How can a small helical protein grip a surface where greasy and charged groups lie side by side? This site on ribosome-binding factor A has strands and loops bearing methionine, leucine, proline and threonines, beside a helical stretch that mixes alanines with glutamates and arginine. A binder has to cover the nonpolar atoms without stranding polar groups away from water.

The target sequence is: MSSQRVRRVNEALRAILAERLTELADPRLGMVTITEVRATPDLQRAEVFYTVLPDDEETRASTAEALDSAVGRLRWHVGAEMRLKRVPTLHFTEDPVPAHGRRIDDLIEETKAQRDDDA

The starting design, an 82-residue minibinder, is: GLSPEILREQEQEVENSNTIYEFLAAMKRAFEKLMRQVHADTPGGEAAKKRAKYAAFLDFQATWDKLQRKMRARERRLRAQQ

Computed backbone of the complex, before any changes:
């Protein structure tokens, strides 16, 4: 029930990670957006949800590799900027919301059903 | 490149967005529209179309970086009001 403090930590983590991601010059990265961060109440672990464009398999895989290799650098910046006694481990996970929870966006997709050349 | 009208529309939607998911929906719509337009407008086979889409992706990425910086700045201001 420590929702307020954890929420503030999550918001700060998301802001820091979003900015530091733009500074990575890794060609494996697509266009990444950090959508949500969920730290555990003890701040040992943070799940970092993201989306990527383009969302084809190759870009998603290469982006995941780039993020995984950048975890140490990103954690260092988190520790430096937030002055935490314990810096959470970062675990990047693709955000399922665009695939599962978009009822309003489903109506948008119906409008697109006018046969674009998507396959 | 990226159309000035698409760029201006995306900047306006970032300024109007209340959540990260509104921003994402707008950017995904814009990106998919751009990719369809480039595919349709590029003569030639799949290799030529892929090359044109990659060039358009790079232009879109620069716009994407700019808009993300604006959204982060907006989020920072809203947090500071707390």
């Amino acid at each position: 029930m420590s929702s307020q403090r954890v929420r503030r930590v999550n918001e700060a983590l998301r802001a820091i990670l979003a900015e530091r991601l733009t500074e990575l010059a890794d060609p494996r990265l697509g266009m990444v957006t950090i959508t949500e961060v969920r730290a555990t109440p003890d701040l040992q672990r943070a799940e970092v949800f993201y989306t990527v464009l383009p969302d084809d398999e190759e870009t998603r895989a290469s982006t995941a590799e780039a993020l995984d290799s950048a975890v140490g650098r990103l954690r260092w910046h988190v520790g430096a900027e937030m002055r935490l006694k314990r810096v959470p481990t970062l675990h990047f996970t693709e955000d399922p919301v665009p695939a599962h929870g978009r009822r309003i966006d489903d109506l948008i997709e119906e409008t697109k059903a006018q046969r674009d050349d998507d396959a | 490149g990226l159309s000035p009208e698409i760029l201006r529309e995306q900047e306006q939607e970032v300024e109007n967005s209340n959540t990260i998911y509104e921003f994402l929906a707008a950017m995904k719509r814009a990106f998919e529209k751009l990719m369809r337009q480039v595919h349709a407008d590029t003569p030639g086979g799949e290799a030529a179309k892929k090359r044109a889409k990659y060039a358009a992706f790079l232009d879109f990425q620069a716009t994407w970086d700019k808009l993300q910086r604006k959204m982060r700045a907006r989020e920072r201001r809203l947090r500071a009001q707390q």

All structures and outcomes here are computed predictions, not laboratory measurements. Each trial mutates the parent, meaning the best binder so far. Residues belong to the binder unless identified as the target's.

## Trial 1: Positions 23, 61 and 71

Problem: Phe23 on helix 2 grazes target Thr33. On helix 3, Gln61 rests against target Met31, while Met71 has no lasting contact. If we introduce Phe23→Tyr, Gln61→Leu and Met71→Gln, should we expect improvement?

Solution: No, expect a decline, so the parent stays. The variant cannot be placed reliably on the target, leaving the cause open.

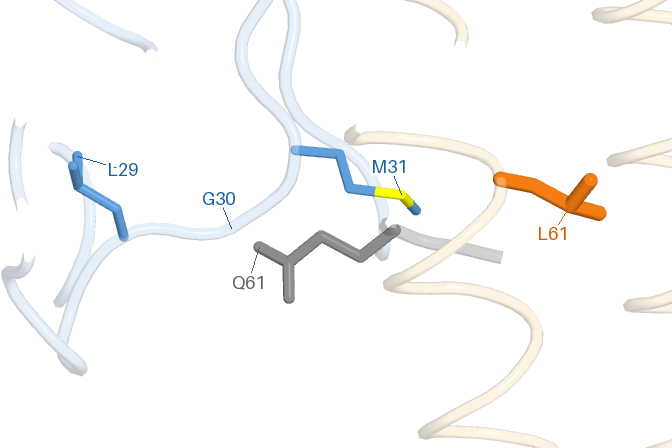
Gln61→Leu is laid onto the parent's pose near target Gly30 and Met31, with the old side chain gray, the new one orange and target residues blue. Each close-up shows one of several predicted models, with close polar atoms joined by dashes; some don't hold up in repeat predictions, and the text doesn't count them.

## Trial 2: Positions 25, 57 and 72

Problem: Ala25 makes no steady contact. On helix 3, Phe57 lies against target Met31 and Pro54, and Arg72 against target Ala18 and Glu19. Does the Ala25→Gly, Phe57→Asp, Arg72→Leu variant lose predicted affinity?

Solution: Yes, predicted affinity is lost, and we keep the parent. No dependable complex emerges. Aspartate may be costly on a nonpolar patch, and glycine may loosen helix 2, but neither is tested alone.

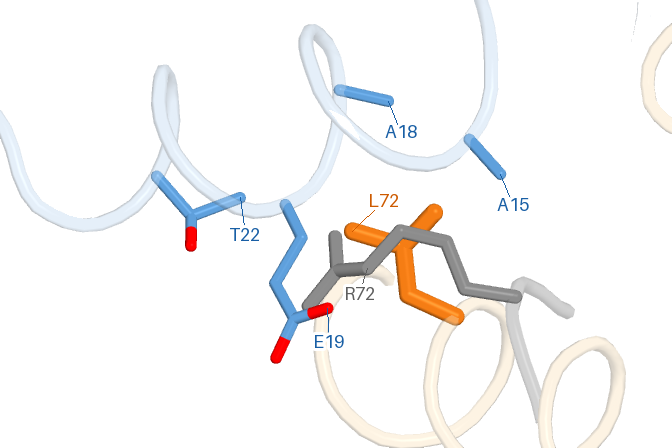
Arg72→Leu is shown with target Ala15, Ala18, Glu19 and Thr22.

## Trial 3: Positions 20, 36 and 61

Problem: Ile20 on helix 2 meets the target's strand residues Thr33 and Thr35, Arg36 has no regular partner, and Gln61 touches target Met31. What is the verdict on Ile20→Trp, Arg36→Tyr and Gln61→Ile?

Solution: Detrimental, by prediction, so none is kept. The binding geometry is uncertain. Tryptophan may be too bulky beside the threonines, though either companion could be responsible.

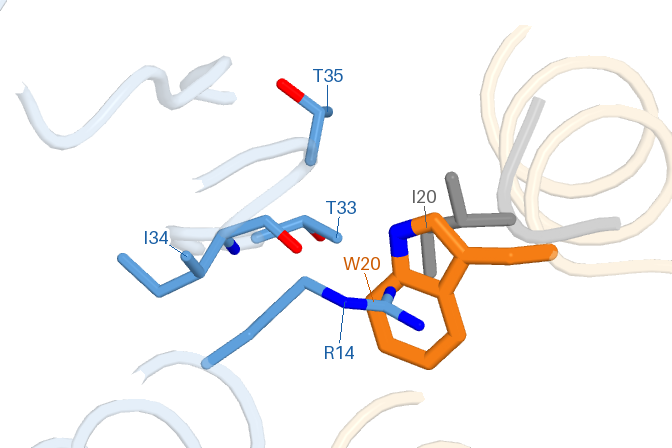
Ile20→Trp is overlaid on the parent's pose beside target Thr33, Ile34 and Thr35.

## Trial 4: Positions 21, 36 and 72

Problem: Tyr21 on helix 2 touches target Thr35 and hydrogen-bonds to target Asp95. Arg36 lacks steady contacts, and Arg72 meets target Ala18 and Glu19. Do Tyr21→Gln, Arg36→Gln and Arg72→Lys improve predicted binding?

Solution: No, they are a predicted regression, and the parent stands. Without a trustworthy pose, loss of the aromatic ring is only one possible cause.

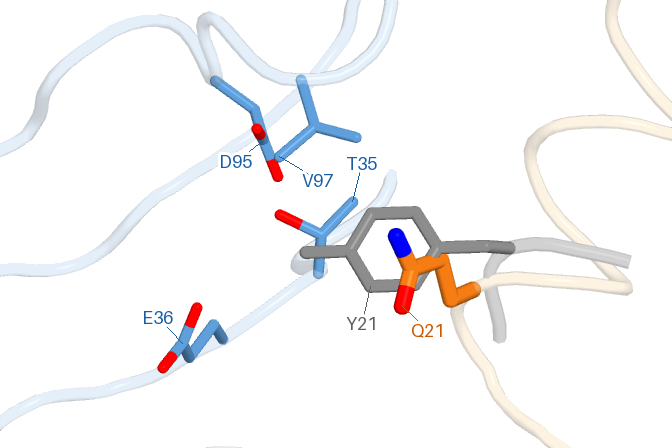
Tyr21→Gln is overlaid on the parent's pose near target Thr35, Asp95 and Val97.

## Trial 5: Positions 64 and 72

Problem: On helix 3, Trp64 covers target Met31 and Thr33, while Arg72 lies along target Ala18 and Glu19. If we introduce Trp64→His and Arg72→Ile, should the binder improve?

Solution: Yes, a large improvement is expected, and both carry forward. His64 still touches target Met31 and now hydrogen-bonds to target Thr33, while Ile72 meets target Ala15. The binder shifts, adding packing between Tyr21 and target Asp95, Phe57 and target Gly30, and Gln68 and target Thr33. A smaller, polar ring plausibly suits the threonine hydroxyl, and a compact hydrocarbon suits alanine, but we cannot divide the credit.

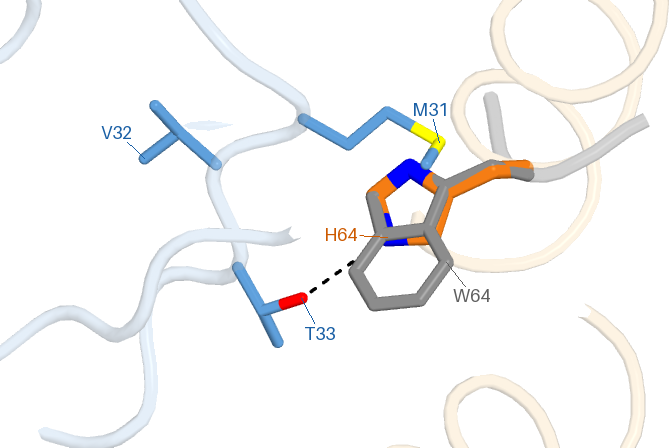
Trp64→His appears with target Met31, Val32 and Thr33, the old binder laid onto the new pose.

## Trial 6: Position 46

Problem: Glu46 on helix 3 has no steady target contact. Does the Glu46→Arg variant lose predicted affinity?

Solution: No, predicted affinity is roughly preserved, and the parent stays. Arginine finds no lasting partner either, which probably explains why reversing the charge matters so little.

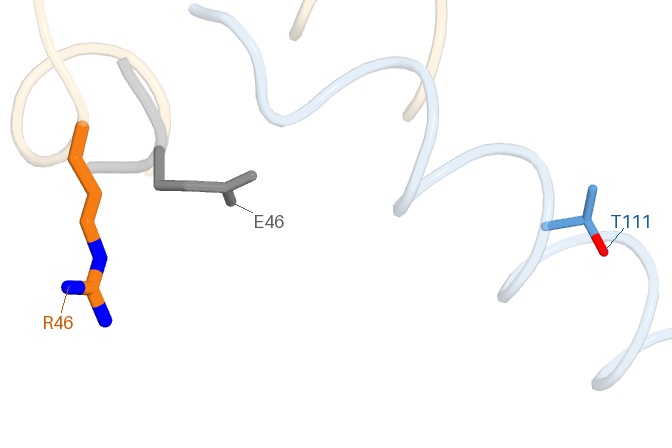
Glu46→Arg is shown with target Thr111.

## Trial 7: Position 31

Problem: Phe31 on helix 2 sits against target Met31 and Pro54. What is the verdict on Phe31→Ile?

Solution: Strongly detrimental in the prediction, so phenylalanine remains. No reliable bound arrangement is found. This lone mutation suggests that hydrophobicity is not enough: a short, branched side chain probably cannot replace the ring's reach and flat face.

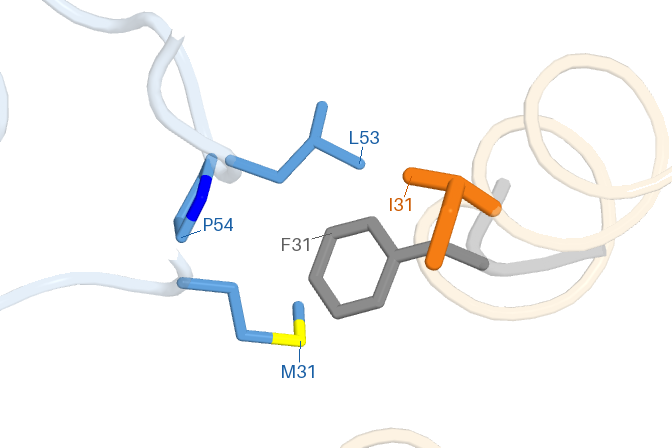
Phe31→Ile is overlaid on the parent's pose beside target Met31, Leu53 and Pro54.

## Trial 8: Position 76

Problem: Arg76, late in helix 3, only brushes target Ala12 and Ala15. Does Arg76→Thr improve modelled binding?

Solution: Yes, it is a predicted improvement and becomes the parent. Thr76 hydrogen-bonds to target Glu11, and the binder repositions, bringing Arg79 near the similarly charged target Arg14. Trading a long, poorly engaged side chain for a short one with a partner appears to outweigh that repulsion.

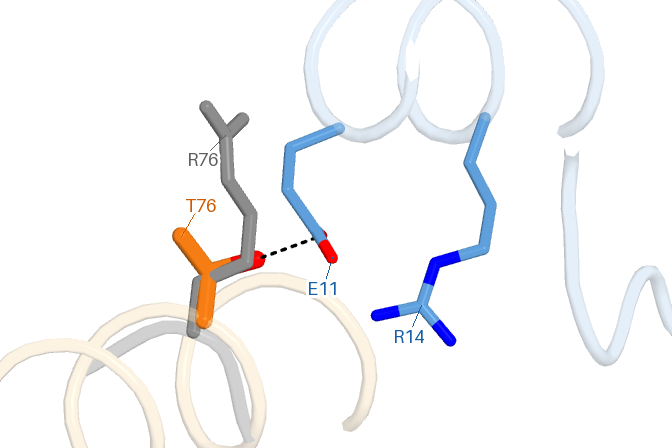
Arg76→Thr appears with target Glu11 and Arg14, the old binder laid onto the new pose.

## Trial 9: Position 31

Problem: Phe31 still contacts target Met31 and Pro54. If we introduce Phe31→Tyr, should we expect improvement?

Solution: No, expect no meaningful change, and we keep the parent. Tyrosine holds both contacts, although Gln61 loses a hydrogen bond to the backbone of target Gly30. The ring seems to be what counts, with the hydroxyl merely tolerated.

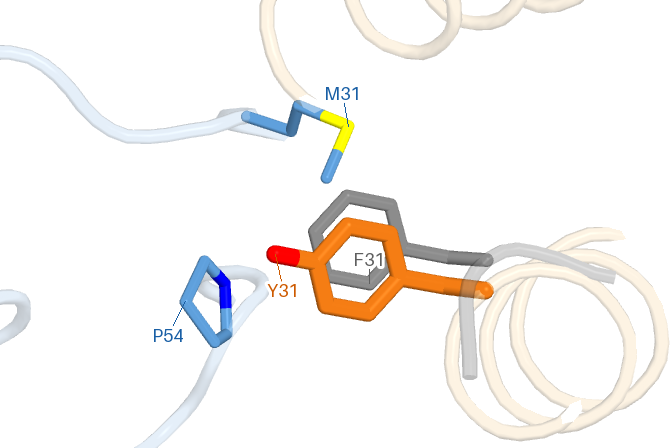
Phe31→Tyr is shown with target Met31 and Pro54.

## Trial 10: Positions 21, 72 and 82

Problem: Tyr21 touches target Thr35 and Asp95, hydrogen-bonding to the latter. Ile72 rests against target Arg14 and Ala15, and terminal Gln82 has no steady partner. Does the Tyr21→His, Ile72→Glu, Gln82→His variant lose predicted affinity?

Solution: Yes, the predicted loss is large, and the parent stays. The variant has no credible pose. Shrinking the ring and putting charge at a packing position could both hurt, even with a target arginine nearby, but their effects are not separated.

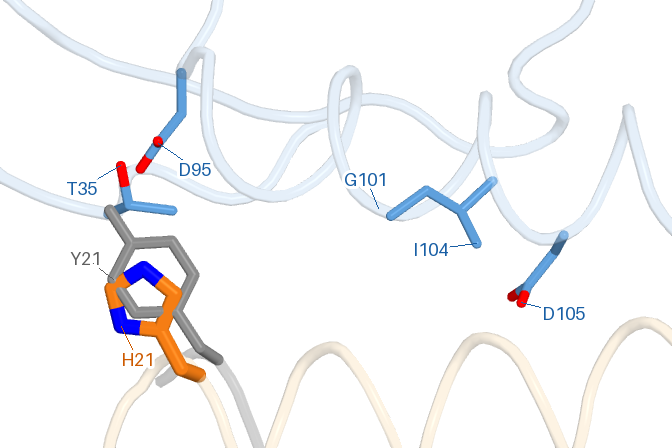
Tyr21→His is shown with target Thr35, Asp95, Gly101, Ile104 and Asp105.

## Trial 11: Position 69

Problem: Arg69 on helix 3 leans against the target's helical residue Glu19. What is the verdict on Arg69→Ile?

Solution: Beneficial, by prediction, and it carries forward. Ile69 touches the same glutamate, while Phe23 loses contact with target Thr33. These contacts do not explain the gain. Perhaps the position mainly covers glutamate's carbon atoms, which a less flexible side chain does more cheaply.

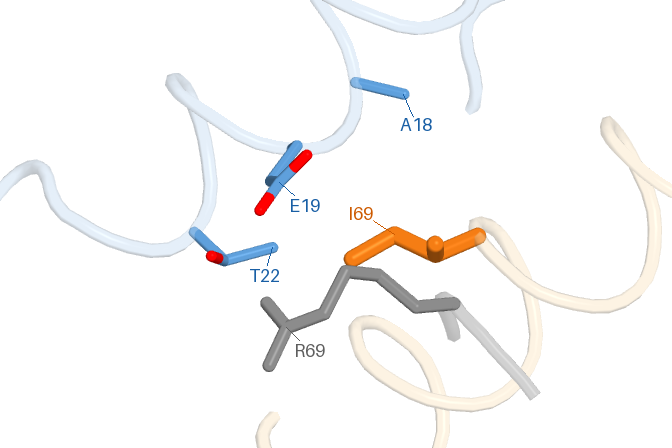
Arg69→Ile is shown with target Ala18, Glu19 and Thr22.

## Trial 12: Positions 23 and 28

Problem: On helix 2, Phe23 now lacks a steady contact, and Lys28 lies against target Leu53. Do Phe23→Leu and Lys28→Arg improve predicted binding?

Solution: No, they are a predicted regression, and neither is kept. Leu23 remains unengaged. Arg28 retains target Leu53 and forms a salt bridge with target Asp55, but also presses against positively charged target Arg102. Repulsion may outweigh the bridge, or losing Phe23 may disturb the binder's own packing.

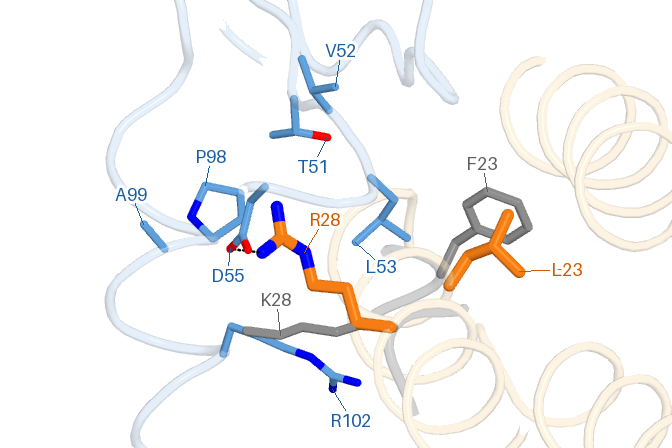
Lys28→Arg and Phe23→Leu are shown with target residues including Leu53, Asp55 and Arg102.

## Trial 13: Position 31

Problem: In the parent carrying Ile69, Phe31 contacts target Met31 and Pro54. Should we expect Phe31→Tyr to help in this background?

Solution: No, expect little change, so the parent stays. Tyr31 keeps both partners and also reaches target Leu53. Either ring apparently covers this patch adequately, and an extra contact need not bring a gain.

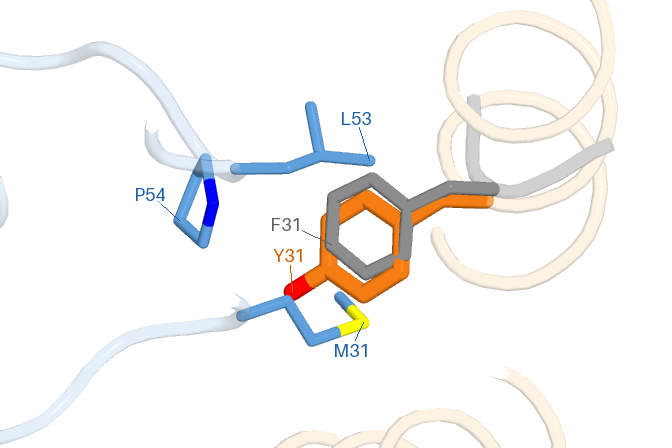
Phe31→Tyr is shown with target Met31, Leu53 and Pro54.

## Trial 14: Positions 13, 24 and 61

Problem: Glu13 on helix 1 has no lasting contact, and Leu24 on helix 2 touches target Thr51. Gln61 meets target Met31 and hydrogen-bonds to the backbone of target Gly30. Does the Glu13→Ala, Leu24→Val, Gln61→Lys variant lose predicted affinity?

Solution: No, it gains predicted affinity and becomes the parent. Ala13 stays unengaged, Val24 meets target Thr33, and Lys61 lies along target Gly30 and Met31 without the hydrogen bond. Ile69 also reaches target Ala18. A better overall fit may be responsible, though no single mutation can claim it.

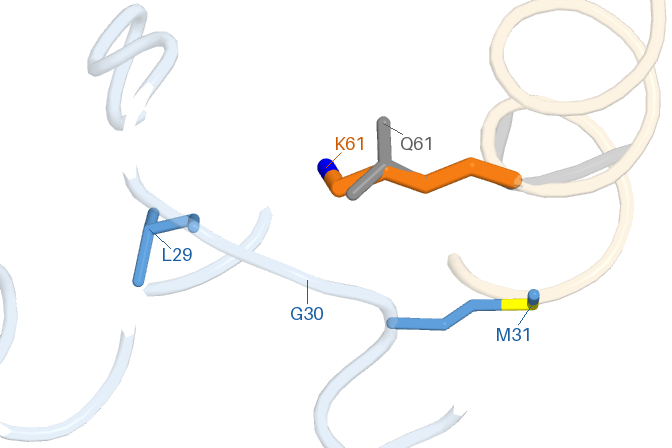
Gln61→Lys is shown with target Leu29, Gly30 and Met31.

## Trial 15: Positions 23 and 57

Problem: Phe23 again touches target Thr33, and Phe57 covers target Gly30, Met31 and Pro54. What is the verdict on Phe23→Tyr with Phe57→Tyr?

Solution: Neutral, by prediction, and the parent stands. Tyr23 keeps its contact, while Tyr57 holds target Met31 and Pro54 but loses the glycine. Retaining both rings probably preserves most of the packing.

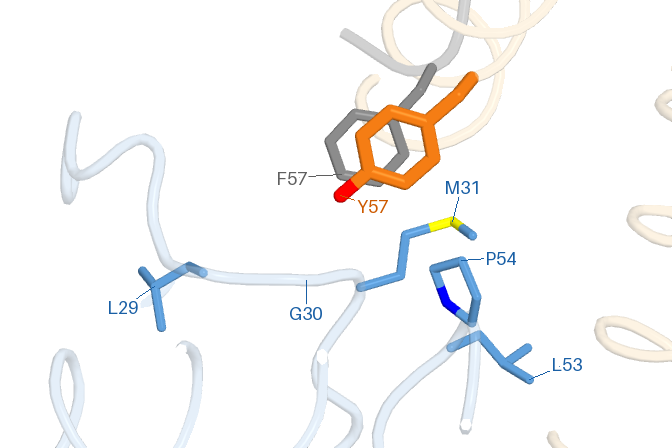
Phe57→Tyr is shown with target residues including Gly30, Met31 and Pro54.

## Trial 16: Position 79

Problem: Arg79 on helix 3 forms salt bridges with target Glu11 and Glu36, close to target Arg14. Does Arg79→Lys improve predicted binding?

Solution: No, predicted binding is about the same, so arginine stays. Lys79 bridges only to target Glu11 and remains near target Arg14. The lost bridge seemingly adds little, as is common when water competes for charged groups.

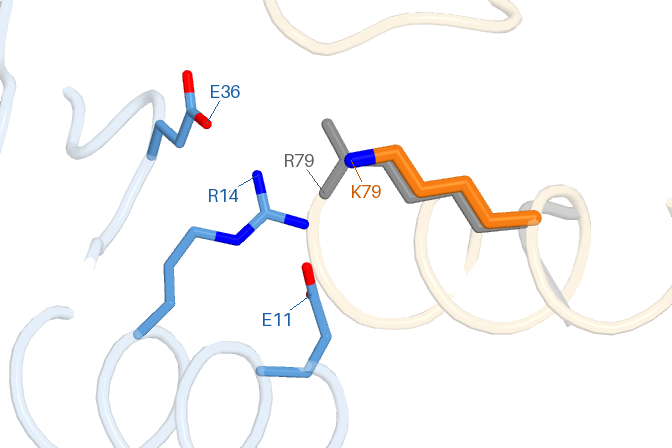
Arg79→Lys is shown with target Glu11, Arg14 and Glu36.

## Trial 17: Positions 21 and 57

Problem: Tyr21 contacts target Thr35, Asp95 and Val97, hydrogen-bonding to the aspartate. Phe57 covers target Gly30, Met31 and Pro54. If we introduce Tyr21→Phe and Phe57→His, should we expect improvement?

Solution: No, expect no meaningful change, and the parent is retained. Phe21 keeps the packing without the hydrogen bond, His57 only skims target Met31 and Pro54, and Arg79 loses its bridge to target Glu36. The tyrosine hydroxyl appears dispensable here, though the contacts do not explain why the looser fit at 57 is tolerated.

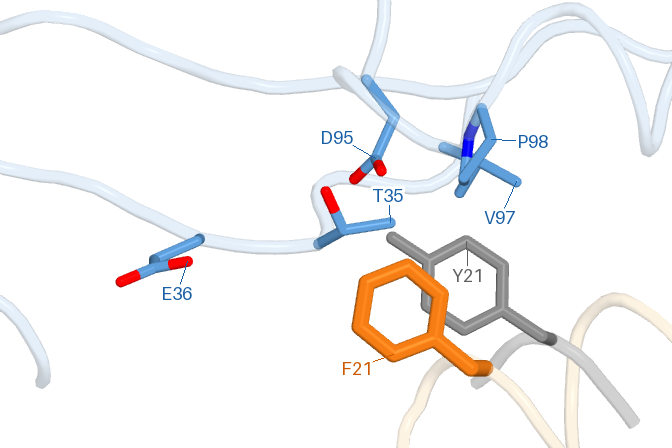
Tyr21→Phe is shown with target residues including Thr35, Asp95 and Val97.

## What this target wants

The best design comes from trial 14 and is predicted to be far better than the start, with a confidently modelled interface. It carries Glu13→Ala, Leu24→Val, Gln61→Lys, Trp64→His, Arg69→Ile, Arg72→Ile and Arg76→Thr.

Its sequence is: GLSPEILREQEQAVENSNTIYEFVAAMKRAFEKLMRQVHADTPGGEAAKKRAKYAAFLDFKATHDKLQIKMIARETRLRAQQ

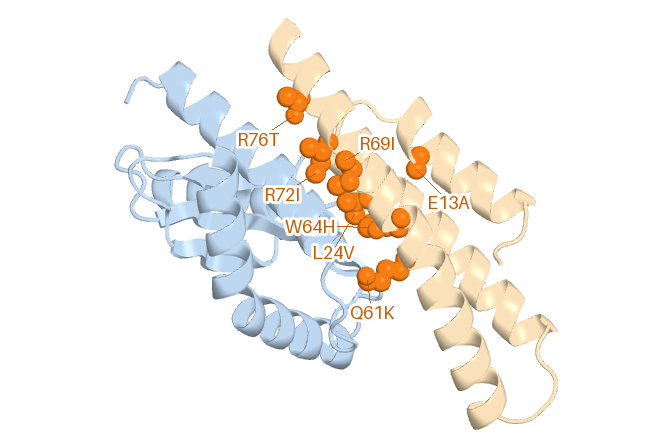
The final complex shows the target in pale blue and the binder in pale orange, with side chains that differ from the start as orange spheres.

The predictions favor aromatic cover around target Met31 and Pro54, supplied by Phe31, Phe57 and Phe60. Position 31 is the clearest case, accepting tyrosine but not isoleucine. Along target Thr33 and Thr35, they favor a design with compact Ile20 and Val24, either tyrosine or phenylalanine at 21, and a hydrogen-bonding His64. Nearby, Lys61 adds packing, and Gln68 hydrogen-bonds to the backbone of target Val32 and Ile34.

Against the target's helical stretch, the predictions favor shorter side chains over arginine: isoleucine at 69, threonine at 76 and, introduced together with His64, isoleucine at 72. Glu75 and Arg79 supply the salt bridges.

They disfavor variants with acidic residues at 57 or 72, tryptophan at 20, glutamine or histidine at 21, or arginine at 28 beside target Arg102, although each of these warnings comes from mutations made in combination.